The surface this nanobody covered was built from helices and neighboring loops of its target, a glutathione S-transferase family protein from Pseudomonadota. The helices offered mostly hydrophobic side chains, with a few charges among them, and the site extended to the tail of the chain.

The target sequence: MIDRRIEAEGFASVMEAIRNTVAGLKDCAIAGPHSYAQIQDLIARSKQRVANFYSDLEQSLKTSAYVAGKGFSVADITTLVTIDFAINAISMPIPETAEAVKTWYAKVAARPSSQA

The starting nanobody: DVQLQESGGGLVQAGGSLRLSCAASGSIDSFLLLGWWRQAPGKEREFVARIDFLGNTKLADSVKGRFTISIDSAENTLALQMNRLKPEDTAVYYCFAARGRIYWGQGTQVTVSS

Predicted structure:
């Protein structure tokens, strides 16, 4: 349930921005057997959605140690992968004001199990 | 919907090698990220290796120099070559693939005996 929200609100937004930005994905802006042209204006909206994802995640992590609750779970893995792509593929680092996200990221990324 | 199926696991002596494969029901070139995670009994699932659609790879520190991740587009598979295996590599290995959502395989057991 929470993991599907991360996918829909975070991961999908990052993937949309990547697929419309990267030159190697020309005519492949949507995954699958059909060709779809990249849409430049969609990149800006996708990045706005990523910023909102960071804001929503910040609020959630102020009251929860991990994404899905008290313990590390697949939801944290999904979130970590999402943020790593946001940082590395579309140049959207964790906002400086997102203290709970930064603390969570440092905690999760330092775990041997999560060095993605 | 996408199905991922791991193969190539088994029992091997320490110092040995195994090659894991992951077959996808759809085109493997459609994913932006592919990888392997593993889970030992009583432990959390942990990262092993990943490769993105640009060919960039990352491996966990514990497996660097011993494991290699690759994509075979012609065979439509993701592979993990595991060399110089150690008992601590014993785990269920899960294939991981991401595009619009994240997909996991059912896992394949790797057991490394001393």
């Amino acid at each position: 349930m929470i993991d599907r929200r991360i996918e829909a609100e975070g991961f999908a937004s990052v993937m949309e921005a990547i697929r419309n930005t990267v030159a190697g994905l020309k005519d492949c802006a949507i995954a699958g057997p059909h060709s779809y042209a990249q849409i430049q204006d969609l990149i800006a909206r996708s990045k706005q959605r990523v910023a909102n994802f960071y804001s929503d995640l910040e609020q959630s992590l102020k009251t929860s140690a991990y994404v899905a609750g008290k313990g590390f779970s697949v939801a944290d893995i999904t979130t970590l992968v999402t943020i790593d792509f946001a940082i590395n593929a579309i140049s959207m680092p964790i906002p400086e004001t997102a203290e709970a996200v930064k603390t969570w990221y440092a905690k999760v990324a330092a775990r041997p199990s999560s060095q993605a | 919907d996408v199905q991922l199926q791991e193969s190539g696991g088994g029992l091997v002596q320490a110092g040995g090698s195994l090659r894991l494969s992951c077959a996808a029901s759809g085109s493997i070139d459609s994913f932006l990220l592919l990888g392997w995670w593993r889970q030992a009994p009583g432990k959390e699932r942990e990262f092993v290796a990943r490769i993105d659609f640009l060919g960039n790879t990352k491996l966990a520190d514990s497996v660097k120099g011993r494991f290699t991740i690759s994509i075979d587009s012609a065979e439509n598979t993701l592979a993990l070559q595991m060399n110089r295996l150690k008992p601590e590599d014993t785990a269920v290995y899960y294939c991981f693939a991401a595009r619009g959502r994240i997909y996991w395989g059912q896992g394949t057991q790797v057991t490394v005996s001393s």

Numbering runs sequentially along each chain, not by an antibody scheme. Every structure here, and every gain, loss or tie, was computed rather than measured. Each design was built on the best one so far, which I'll call the reference.

The first design carried A98L in the binder's CDR3, where alanine had rested against target F11. The mutation was predicted to make little difference to binding, so the reference stayed. The leucine met target T78 and V81 instead, and the pose shifted. Binder D29 gained contacts while W37 and E44 lost some, so the changes may have offset each other.

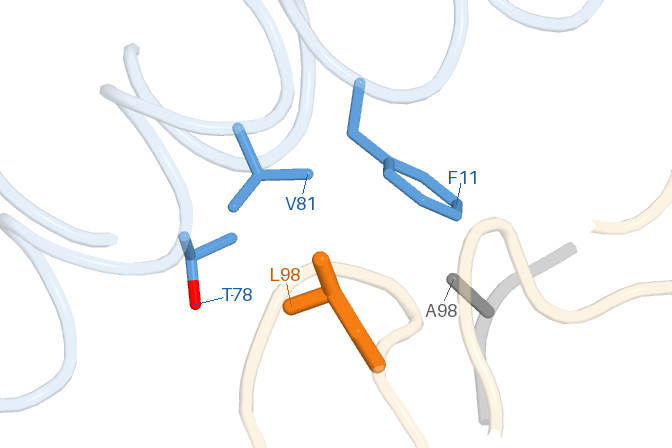
A98L beside target F11, T78 and V81, with the old side chain gray, the new one orange and the target blue. In every panel, a dashed line is a polar contact in that particular model; a bond that most other predictions lack is treated as absent in the text.

Next came L33Y, F53R and K58Q. Binder L33 had touched target F85, F53 had lain against target I18, V22 and L25, and K58 had hydrogen-bonded to the backbone of target A116. In the prediction, the combination seemed to hurt binding and was dropped. No reliable pose emerged. Putting a charged arginine against a hydrophobic patch was a plausible cost, though any of the three could have contributed.

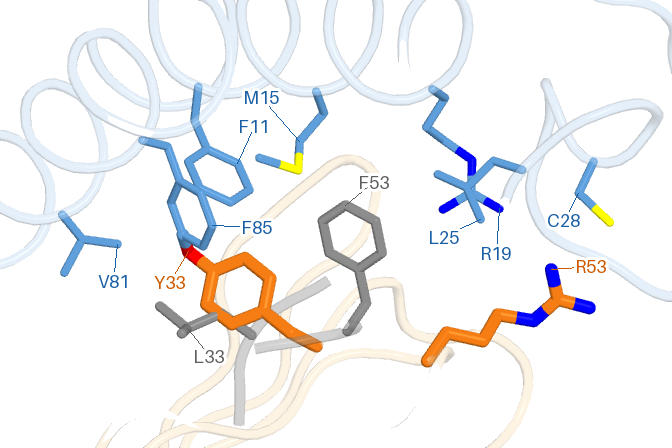
F53R and L33Y near target M15, L25, V81 and F85.

Then came R99S, at a CDR3 arginine that only grazed target F11, M15 and A31. The predicted call was essentially no change, and it was not kept. Serine still grazed F11 and M15, suggesting that the long, charged side chain had added little.

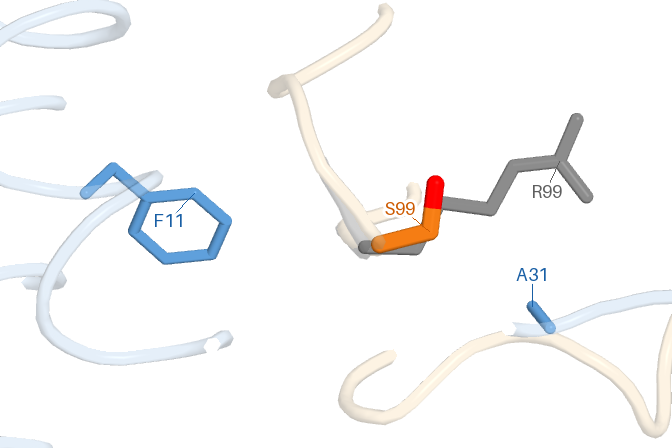
R99S with target F11 and A31.

L33M replaced the CDR1 leucine lying against target F85. Its computed effect on binding was about null, and leucine stayed. Methionine reached the same ring, so one hydrophobic side chain apparently stood in for another, although binder F47 lost touch with target Q115.

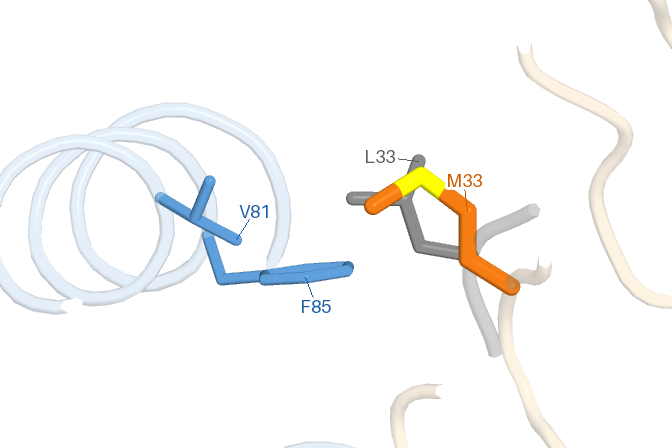
L33M with target V81 and F85.

The binder was then altered by L32Y, K58M and G100V. L32 had nestled against target M15, I18 and R19, K58 had held target A116, and G100 had skimmed target F11 and A12. The predicted grip loosened, and the reference stood. The pose was uncertain, but tyrosine might have crowded the helix, and methionine could not supply lysine's side-chain hydrogen bond.

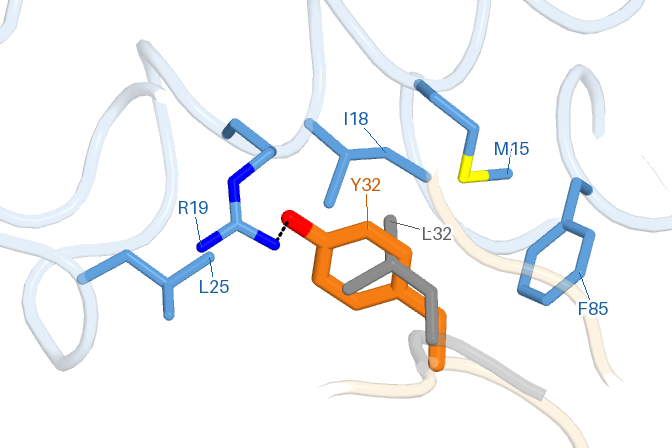
L32Y among target M15, I18 and R19.

R99L and I102G came together in CDR3. R99 had made only glancing contacts, whereas I102 had leaned on target F11 and T78. The pair was predicted to make the nanobody bind better, and this became the reference. L99 merely brushed target A31, and G102 target F11. In the framework, binder W37 gained a hydrogen bond to the backbone of target S113 as F47 lost its own, and binder E44 and E46 settled against target R111 and P112. Removing bulk may have let the framework reseat, but neither mutation was tested alone.

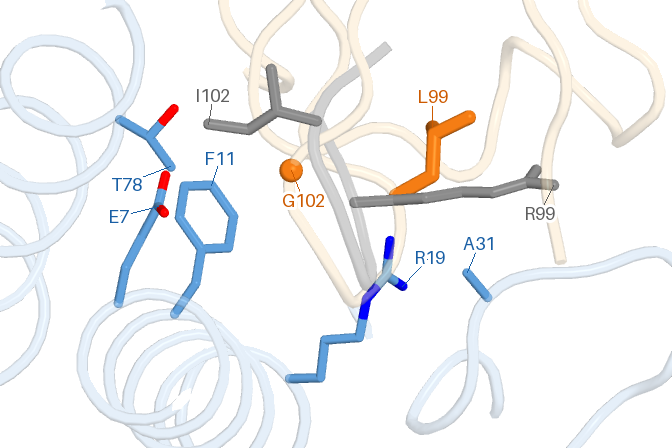
I102G and R99L with target F11, A31 and T78.

S30D changed a CDR1 serine that touched target A31 and hydrogen-bonded to target R19 and G32. As modelled, it seemed not to matter for binding and was left behind. Aspartate kept all these contacts. The bond to R19 used the binder's backbone, which may explain some of that tolerance.

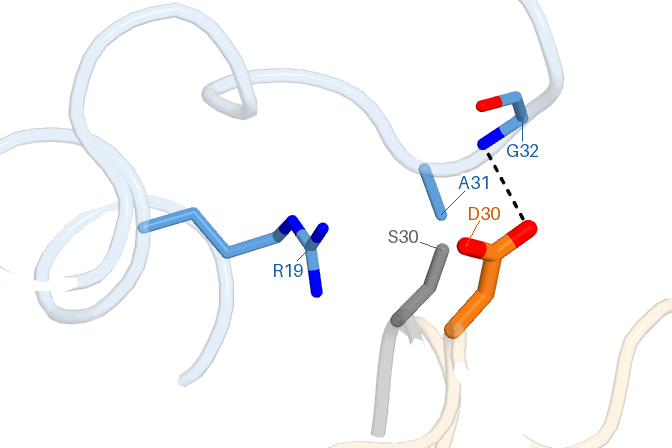
S30D with target R19, A31 and G32.

Another design combined L32I, L99R and G100R. L32 had sat against target M15, I18 and R19, while L99 just reached target A31, and G100 target F11, A12 and M15. The predicted call was reduced binding, and the design was set aside. Without a trustworthy pose, I could only suspect isoleucine's different branching or the adjacent new positive charges.

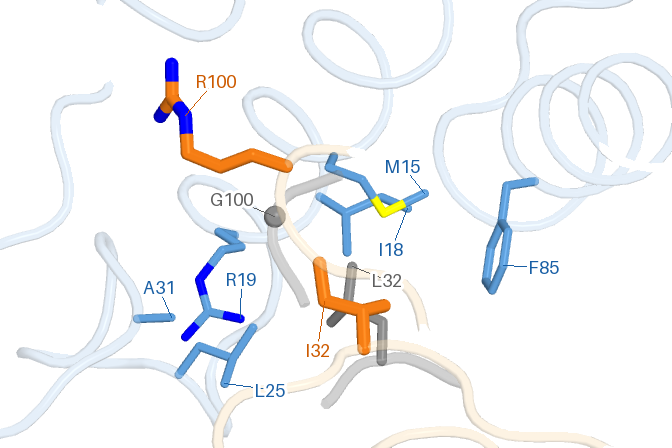
L32I and G100R near target M15, I18, R19 and A31.

S30E and L99Y replaced the serine bonded to target R19 and G32 and the leucine at the edge of target A31. The predicted effect was roughly neutral, so neither was kept. Glutamate preserved the hydrogen bonds, and tyrosine added others to the backbone of target A31 and G32. Such bonds may gain little when they simply replace bonds to water.

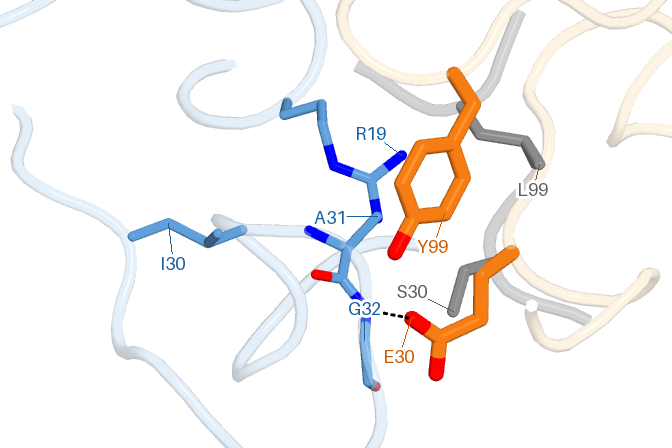
S30E and L99Y with target R19, A31 and G32.

The binder next received L32R, K58S and R101Y. The leucine had contacted target M15, I18 and R19, the lysine target A116, and the arginine, faintly, target F11. The modelled grip loosened greatly, and the reference held. No dependable pose was found. Arginine at 32 would have put charge beside hydrophobic residues and the target's own R19, and serine at 58 was probably too short to reach the tail.

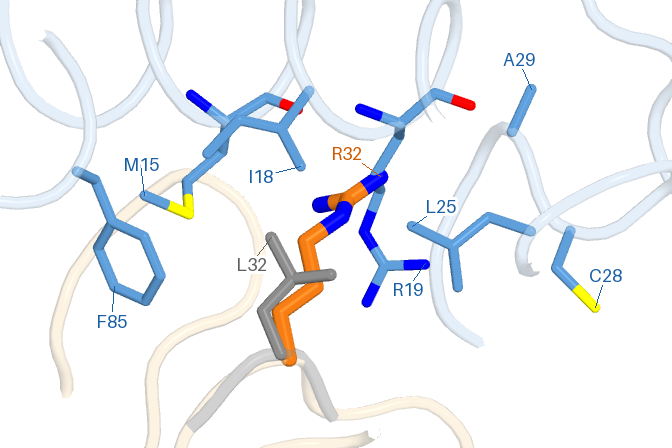
L32R laid onto the earlier design's pose, near target M15, I18 and R19.

R50V stood alone, at a CDR2 arginine in only light contact with target A116. It was predicted to make the nanobody bind far worse and was discarded. There was no convincing pose, and so slight a contact did not explain the loss. Arginine may have supported the binder's own structure.

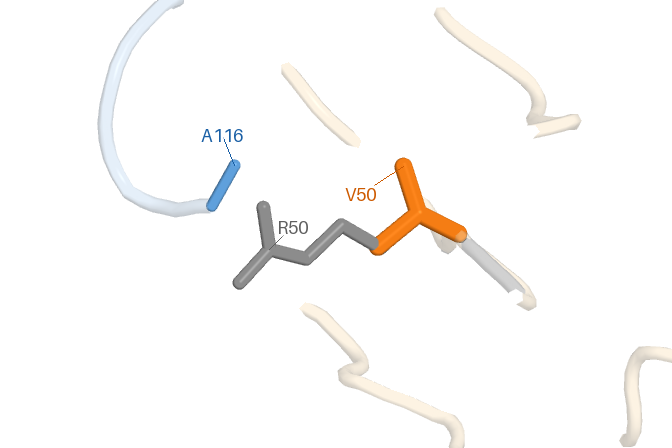
R50V laid onto the earlier design's pose, beside target A116.

K58F, A98P and G102I followed. K58 had bonded to target A116, A98 had rested on target F11, and G102 had just reached that ring. In the computation, the set seemed to hurt binding badly and was not kept. The pose was unresolved. Proline may have distorted CDR3, while the other mutations removed a hydrogen bond donor and restored bulk at 102.

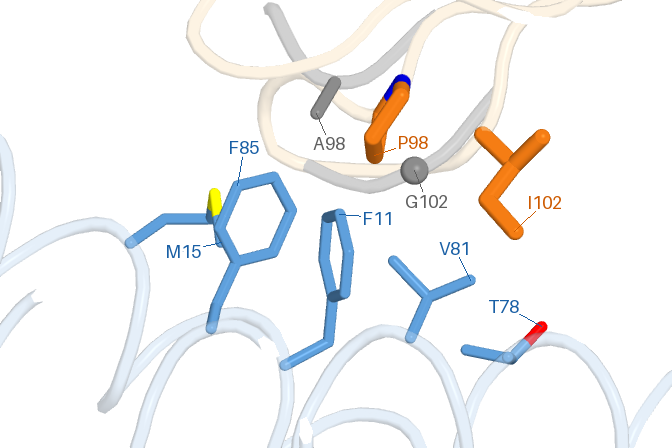
A98P and G102I with target F11, T78 and V81.

L32A and G102S changed the leucine against target M15, I18 and R19 and the glycine skimming target F11. The predicted call was sharply reduced binding, so the reference remained. The binder could not be placed reliably. Alanine probably left a hydrophobic gap, although serine might also have restricted CDR3.

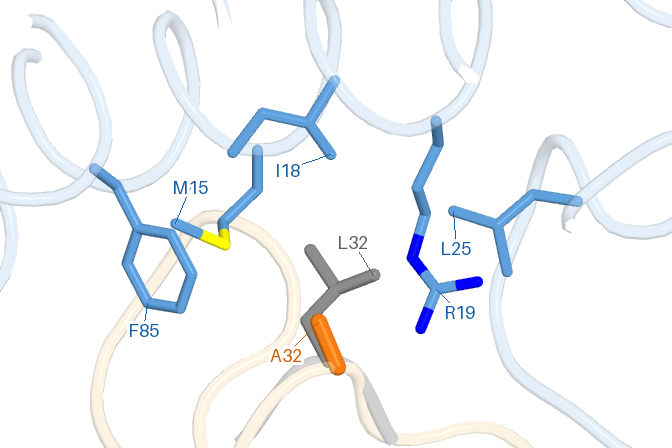
L32A laid onto the earlier design's pose, near target M15, I18 and R19.

Then came R50F, K58L and R101F. R50 had grazed target A116, K58 had bonded to it, and R101 had grazed target F11. The computed effect was strongly unfavorable, and all were dropped. No clear pose remained. Trading these charges for hydrophobic groups may have removed polar support, consistent with the earlier loss from replacing R50 alone.

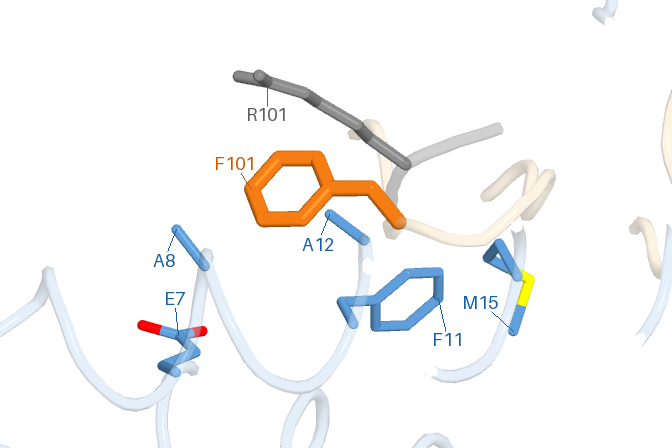
R101F laid onto the earlier design's pose, near target E7, A8 and F11.

S27R, L32K and L99N altered a serine with no lasting target contact, the leucine on target M15, I18 and R19, and the leucine brushing target A31. The predicted grip weakened, and the reference was retained. The pose was again uncertain. Lysine at 32 seemed the likeliest cause, since it would have brought positive charge toward target R19.

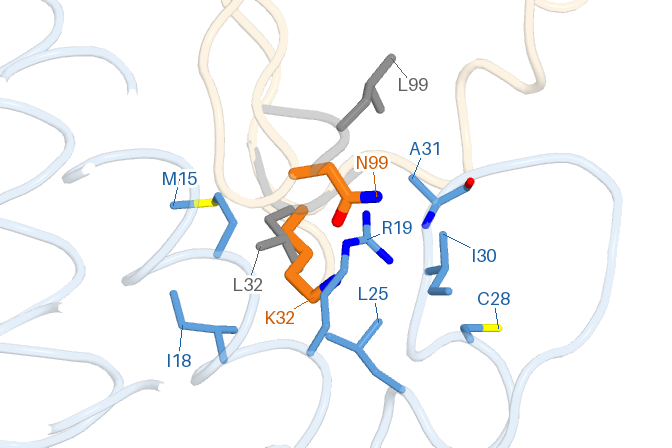
L32K and L99N laid onto the earlier design's pose, near target I18, R19 and A31.

Next were L34M, L99D and G100R. L34 had no consistent target contact, L99 brushed target A31, and G100 skimmed target F11, A12 and M15. Together they were predicted to make the nanobody bind better, and all entered the reference. M34 still made no steady contact, D99 grazed target F11 and M15, and R100 extended glycine's light contacts to target A8. Binder F47 traded target A116 for S114. These small changes did not explain the gain or single out a mutation.

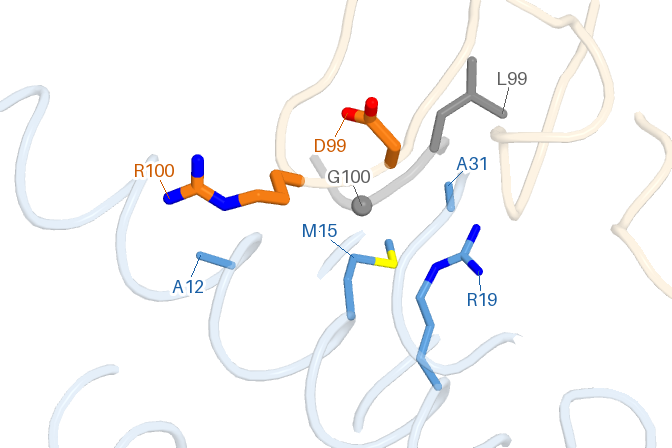
G100R and L99D with target A12, M15, R19 and A31.

D99G then removed the aspartate side chain that lightly touched target F11 and M15. In the prediction, it seemed to help binding greatly, and this became the reference. Glycine itself only grazed target F11 and T78, but the pose shifted. Binder L32 left target I18 and R19 and gained F11 and V81, while binder D29 took over from S30 in bonding to target R19. Since serine here had been neutral in an earlier background, glycine's backbone freedom may have allowed the new seating, perhaps helped by losing the charge.

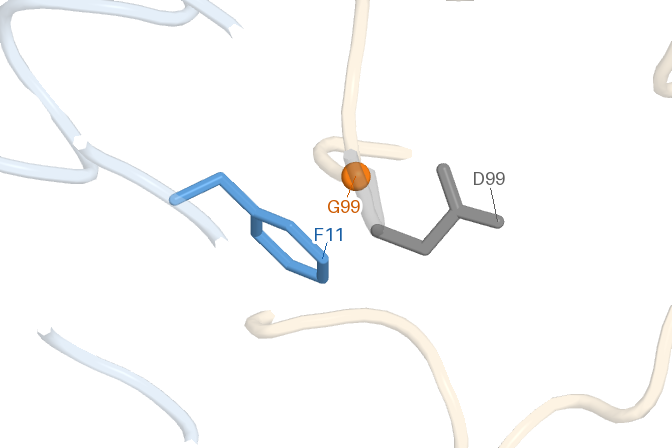
D99G beside target F11, with the old binder laid onto the new pose.

That design was the best overall, with a confidently modelled interface and far better predicted binding than the start. It carried L34M, R99G, G100R and I102G.

Its sequence: DVQLQESGGGLVQAGGSLRLSCAASGSIDSFLLMGWWRQAPGKEREFVARIDFLGNTKLADSVKGRFTISIDSAENTLALQMNRLKPEDTAVYYCFAAGRRGYWGQGTQVTVSS

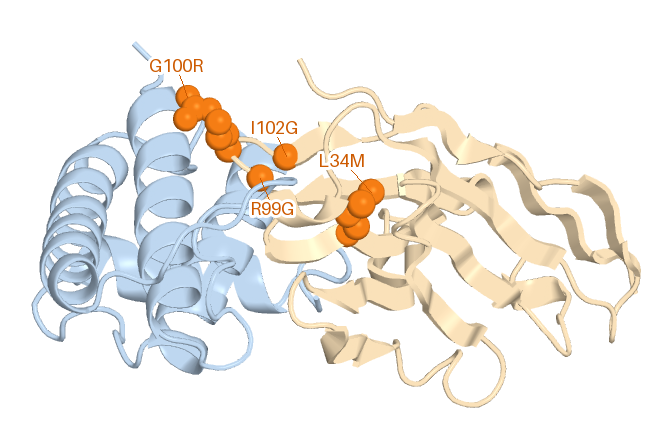
The final complex, with the target pale blue, the binder pale orange and side chains that differ from the start as orange spheres.

So what did this target want? The predictions favored hydrophobic side chains over its helices: binder L32 against target F11, M15, V81, T82 and F85, binder F53 against target M15, I18, R19 and F85, and binder L33, F96, A98 and W104 along target V74, I77 and V81. Around these they favored polar anchors, with binder D29 bonding through its backbone to target R19, binder E44 pairing with target R111, and binder W37, R45, F47 and K58 hydrogen-bonding to the backbone of the target's tail. In CDR3 they favored glycine at 99 and, less certainly, at 102, while extra hydrogen bonds to the target's A31 and G32 brought no evident benefit.

The clearest thing to avoid was losing binder R50. Every design that replaced binder L32 or K58 was also predicted to bind worse, though always alongside other mutations, so the safer choice was to keep leucine at 32 and long, positively charged side chains at 50 and 58.